# An antibody Fv against a KEOPS complex subunit

The target is a KEOPS complex subunit from Candidatus Bathyarchaeota: MQAKIHLNYLNEKTAEAIAQAVSPDNFKTPPGLHISTVRVNNRVITEIECDGKLSTFTATIDDLLFSASTAEKTVRTVKKF

The starting Fv is: VH: QVQLQESGPGLVKPSETLSLTCTVSGFSVSNYKGHWVRQAPGKGLEWLGVITRLRRTHYNTPFTSRLTISVDTSKNQFSLKLSSVTAADTAVYYCARDEQLGDLHWGQGTLVTVSS VL: EIVLTQSPDFQSVTPKEKVTITCRASQSGDGFTHWYQQKPDQSPKLLIKHVTQLESGIPSRFSGSGSGTDFTLTINSLEAEDAATYYCQQYEDYRATFGQGTKLEIK

Binder residues carry H: or L: for the heavy or light chain, and unprefixed residues are the target's. Numbering is sequential along each chain. All structures and shifts in binding described here are predictions, not measurements.

The site is mostly β-strand. Val38, Val40 and Ile45 form a hydrophobic patch, Glu47 and Glu49 supply negative charge, and Lys4, His6 and Arg43 face the light chain. Each variant is built on the baseline, the best design so far, and compared with it.

## CDR-H2 and CDR-H3 along the strands

Introduced into the starting Fv, H:Leu54Arg with H:Arg56Tyr lowers the predicted affinity. The leucine lies against Gly32, His34 and the stretch from Glu49 to Asp51, while H:Arg56 only grazes Met1 and Gln2. The variant cannot be placed reliably on the target, so its contacts offer no explanation.

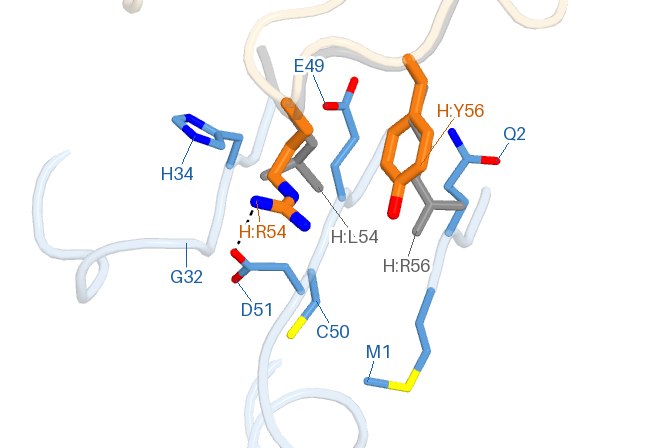
H:Leu54Arg and H:Arg56Tyr near Gln2, His34, Glu49 and Asp51, with old side chains gray, new ones orange and target residues blue. These views use one predicted model apiece and draw its polar contacts as dashes; a bond that most other predictions lack is treated as absent in the text.

For predicted binding, H:Leu101Met is beneficial, and it enters the baseline. In CDR-H3, methionine keeps the leucine's contacts with Ser36, Val38 and Glu47 and adds Thr46, probably because a longer, unbranched chain reaches further across the strands. Elsewhere, H:Arg56 gains a salt bridge to Glu49 as L:Tyr94 loses its packing there.

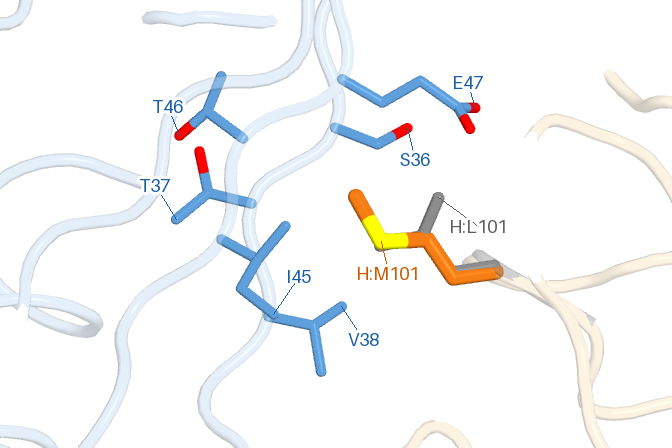
H:Leu101Met with Ser36, Val38, Thr46 and Glu47.

With H:Leu54Ala and H:Arg56Lys, the modelled interaction is strengthened, and both are carried forward. Alanine gives up most of the leucine's contacts but makes a backbone hydrogen bond to Glu49. Lysine rests on Gln2, without the arginine's salt bridges to Glu49 and Asp51. Neighbouring H:Arg53 gains contacts with Glu47 and Glu49, so CDR-H2 may settle better with less bulk, though neither change is isolated.

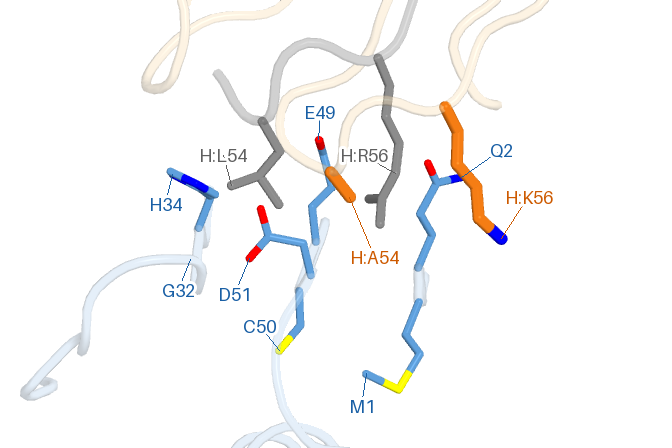
H:Leu54Ala and H:Arg56Lys with Gln2, His34, Glu49 and Asp51.

The variant combining H:Ala54Arg and H:Met101Leu is predicted to bind far worse. Arginine pairs with Asp51, but the backbone bond to Glu49 goes, and H:Arg53 loses polar contacts with Ser36, Glu47 and Glu49. Leucine no longer reaches Ile45 or Thr46. It has already ranked below methionine, so it probably accounts for part of the loss.

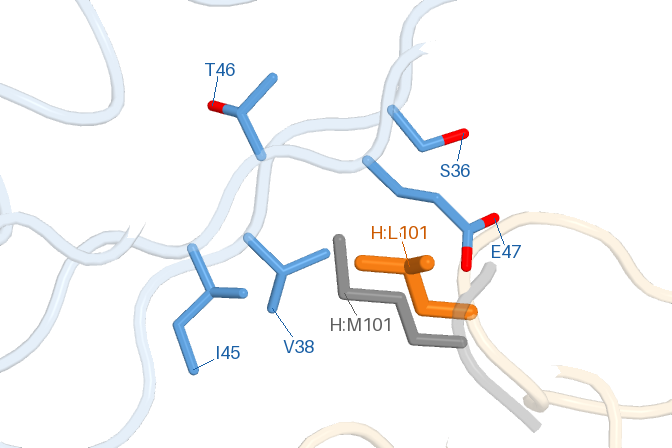
H:Met101Leu with Ser36, Val38, Ile45, Thr46 and Glu47.

H:His58Pro makes computed binding essentially no different, and the baseline stands. This CDR-H2 histidine only brushes Gln2, and proline finds no lasting contact. The backbone bond from H:Ala54 to Glu49 disappears, perhaps offset by H:Thr52 and H:Ala54 settling against Gln2.

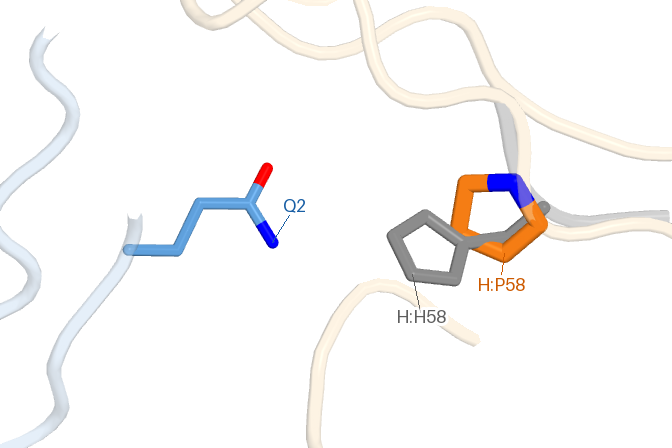
H:His58Pro beside Gln2.

## Glu47 and the hydrophobic patch

Introduced into the baseline, L:Tyr91Val produces a predicted loss in binding. The CDR-L3 tyrosine hydrogen-bonds to Glu47, which a short, nonpolar valine cannot do. The salt bridge from L:Asp93 to Lys4 and the contact of L:Phe32 with Val38 also go, suggesting that the ring helps position its neighbours.

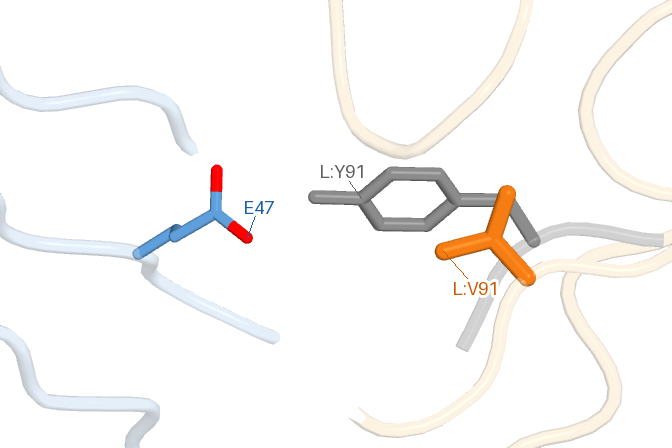
L:Tyr91Val beside Glu47.

Together, H:Lys56Arg and L:Phe32Ile improve the predicted affinity and become part of the baseline. Arginine lies against Gln2 just as lysine does. In CDR-L1, isoleucine keeps Val40 and Ile45 but lets go of Val38. Hydrogen bonds appear from H:Thr52 to Glu49 and from H:Gln100 to the Thr37 backbone, while L:Asp30 loses its salt bridge to Lys4. The Fv may seat better overall, but the credit cannot be divided.

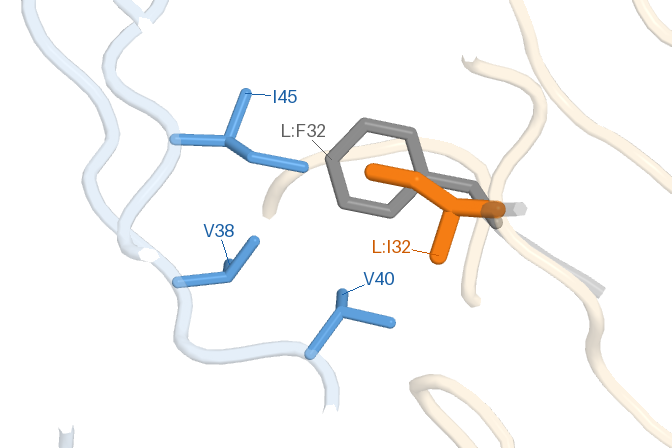
L:Phe32Ile with Val38, Val40 and Ile45.

As far as modelled binding goes, H:Met101His with L:Asp30Tyr is detrimental. Histidine picks up Thr37 but loses Ile45 and Thr46, and adjacent H:Gln100 releases Thr37 and Val38. In CDR-L1, tyrosine contacts Lys4, His6 and Ile45 at the price of the aspartate's salt bridge to Arg43. Either change could be responsible.

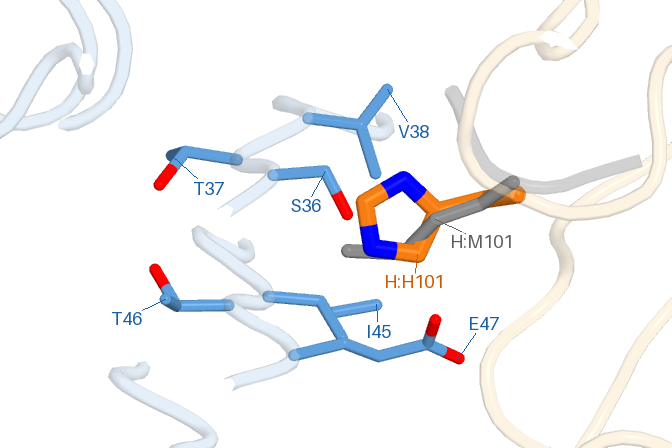
H:Met101His with Ser36, Thr37, Val38, Ile45, Thr46 and Glu47.

In the L:Ile32Pro variant, the predicted interaction is preserved, and isoleucine stays in the baseline. Proline only skims Val40 and leaves Ile45, so close packing here seems dispensable. A new salt bridge from L:Glu92 to Lys4 may compensate, while L:Asp30 trades its salt bridge with Arg43 for a backbone hydrogen bond.

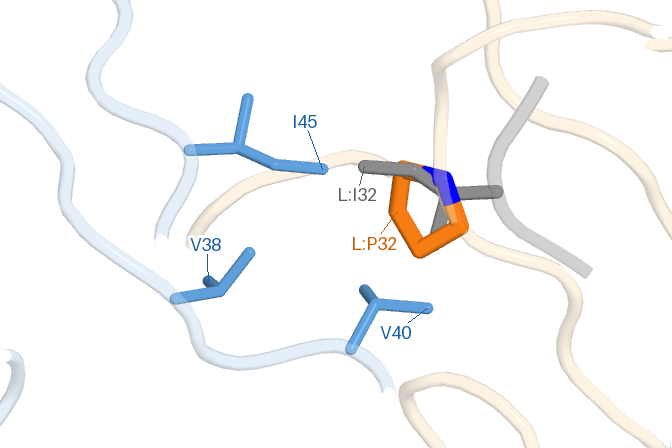
L:Ile32Pro with Val38, Val40 and Ile45.

## The polar rim

The variant carrying L:Gln53Tyr and L:Tyr94Arg is expected to bind worse. In CDR-L2, glutamine's bond to the Arg39 backbone gives way to a tyrosine that lies on Arg39 and hydrogen-bonds to it and Glu16. In CDR-L3, arginine forms a salt bridge with Glu47 but leaves Glu49, which also loses its bond to H:Thr52. The added polar contacts apparently do not repay what is lost.

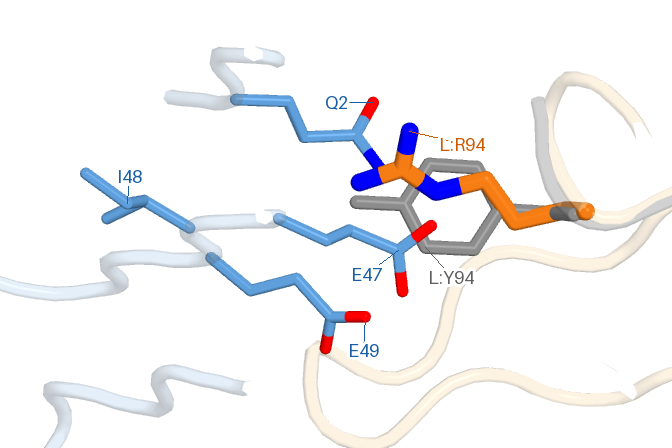
L:Tyr94Arg with Gln2, Glu47 and Glu49.

Pairing L:Asp30Trp with L:Tyr94Arg makes predicted binding weaker. Tryptophan rests against His6 and Arg43 but cannot keep the salt bridge. Arginine now bonds to the backbones of Ala3 and Ile48 and covers neither glutamate. Both variants containing it fall behind, which casts suspicion on it, although it is never tested alone.

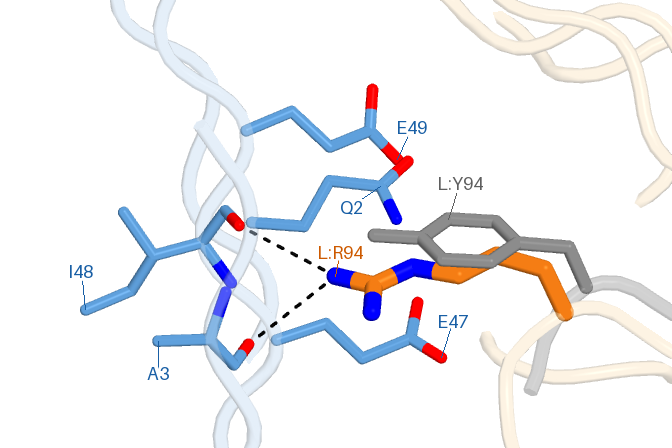
L:Tyr94Arg with Gln2, Ala3, Glu47, Ile48 and Glu49.

Placed in the baseline, H:Ser30Asp produces no net change in computed binding and is not kept. This CDR-H1 serine hardly reaches His34, and aspartate has no stable partner, as befits a position at the margin of the site.

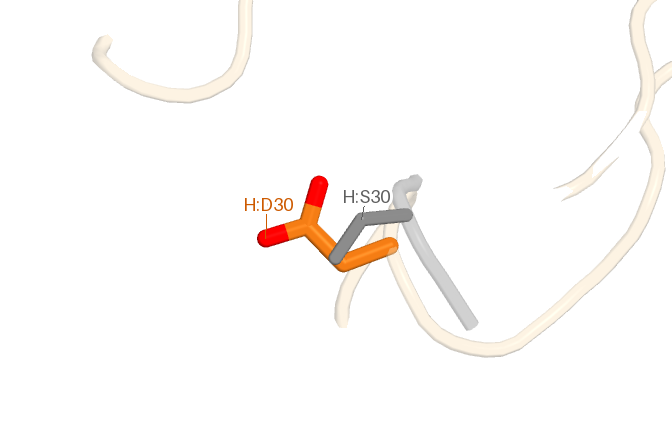
H:Ser30Asp, with no target residue close enough to be drawn.

H:Arg56Ser conserves the predicted affinity, and the baseline keeps arginine. The short serine all but loses the contact with Gln2, so that contact seems to be worth little in this setting.

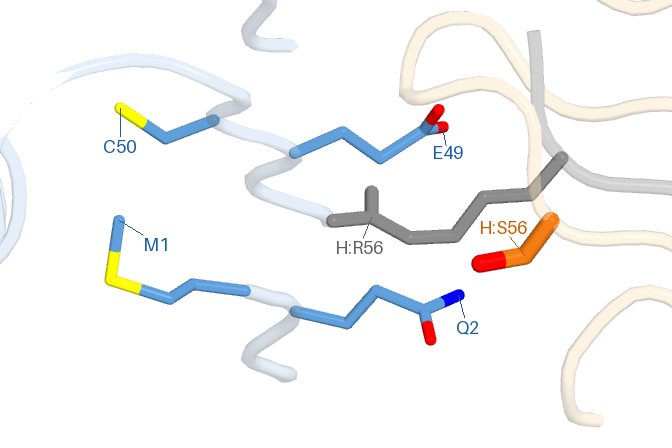
H:Arg56Ser with Met1, Gln2, Glu49 and Cys50.

For modelled binding, L:Gln53Glu is neutral and is not carried forward. The hydrogen bond to the Arg39 backbone disappears, plausibly because glutamate lacks the amide donor, and nothing steady replaces it. Such a bond may add little where water can take its place.

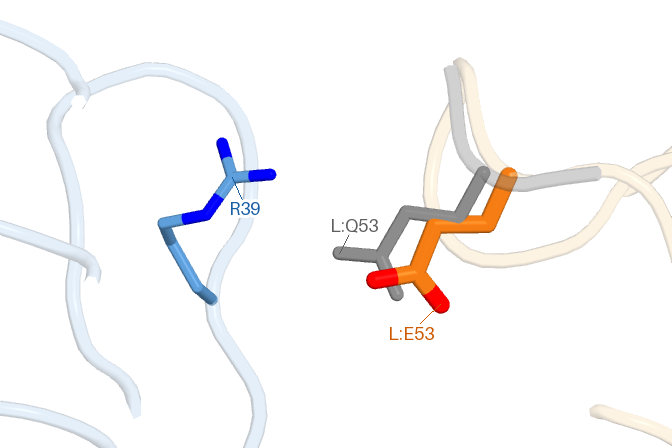
L:Gln53Glu beside Arg39.

## The strand face under CDR-H3 and CDR-L3

In the variant with H:Arg56Glu and H:Met101Trp, the predicted interaction is greatly weakened. No dependable arrangement of the complex emerges, so any explanation is conjecture. An indole may not fit where methionine lies among Val38, Ile45 and Glu47, and a glutamate replacing the arginine on Gln2 could be repelled by nearby Glu49.

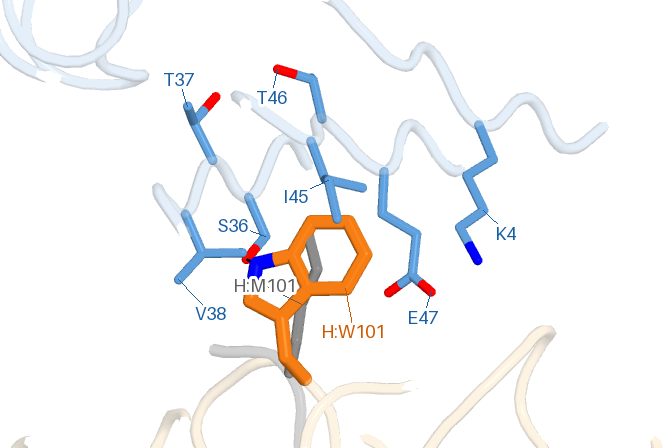
H:Met101Trp with Ser36, Val38, Ile45, Thr46 and Glu47.

The variant with H:Met101Lys and L:Tyr91His is computed to bind far worse. Lysine touches the same residues as methionine and adds a salt bridge to Glu47, and histidine keeps a hydrogen bond to Glu47, so these contacts do not explain the drop. Burying a charge beside Val38 and Ile45 may be costly. Elsewhere, H:Arg53 loses Ser36 and L:Tyr94 loses Glu47.

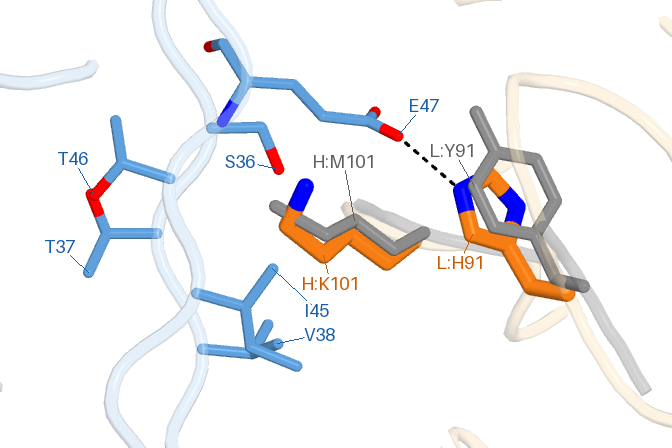
H:Met101Lys and L:Tyr91His with Ser36, Val38, Ile45 and Glu47.

L:Asp93Ser leaves predicted binding about the same, and the baseline is retained. The salt bridge from this CDR-L3 position to Lys4 becomes a hydrogen bond, which suggests that a neutral polar partner is enough.

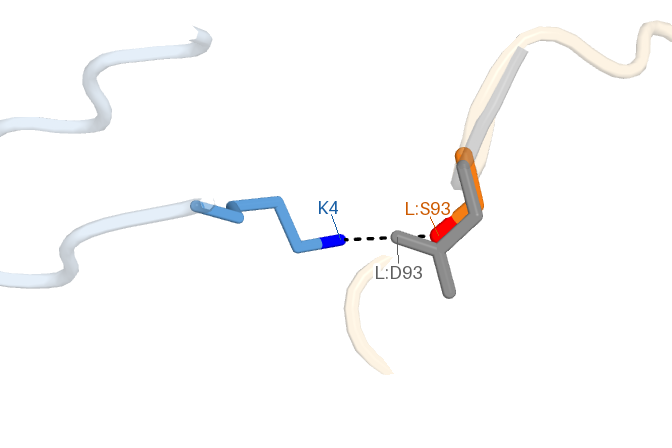
L:Asp93Ser beside Lys4.

## The interface as a whole

The best design carries H:Leu54Ala, H:Leu101Met and L:Phe32Ile, with H:Arg56 back as it began, and is predicted to bind far better than the starting Fv. Its interface is modelled with confidence, and its sequence is: VH: QVQLQESGPGLVKPSETLSLTCTVSGFSVSNYKGHWVRQAPGKGLEWLGVITRARRTHYNTPFTSRLTISVDTSKNQFSLKLSSVTAADTAVYYCARDEQMGDLHWGQGTLVTVSS VL: EIVLTQSPDFQSVTPKEKVTITCRASQSGDGITHWYQQKPDQSPKLLIKHVTQLESGIPSRFSGSGSGTDFTLTINSLEAEDAATYYCQQYEDYRATFGQGTKLEIK

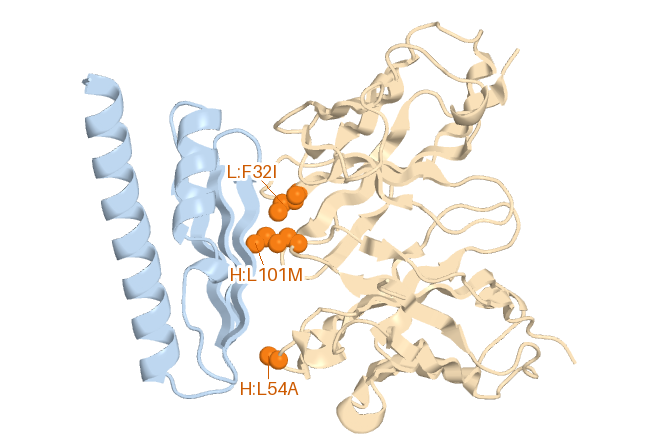
The final complex, with the target pale blue, the binder pale orange and side chains that differ from the start as orange spheres.

The predictions favor a flexible, uncharged side chain spanning Ser36, Val38 and Ile45 to Glu47, as H:Met101 does. Leucine is poorer there, and histidine, tryptophan and lysine appear only in losing pairs. Around the glutamates, the favored design offers H:Lys33 and L:Tyr91 to Glu47, H:Thr52 to Glu49, and the ring of L:Tyr94 to both. H:Arg53 and H:Gln100 hold the strand from His34 to Val38.

On the evidence of paired changes, the predictions also lean toward a small residue like H:Ala54, a compact nonpolar one like L:Ile32 by Val40, and the acidic L:Asp30 facing Arg43. They argue against shortening L:Tyr91 to valine and, less certainly, against arginine in place of H:Ala54 or L:Tyr94 and large aromatics in place of L:Asp30. There is more freedom at H:Ser30, H:Arg56, H:His58, L:Gln53 and L:Asp93, each of which tolerates the change tested there on its own.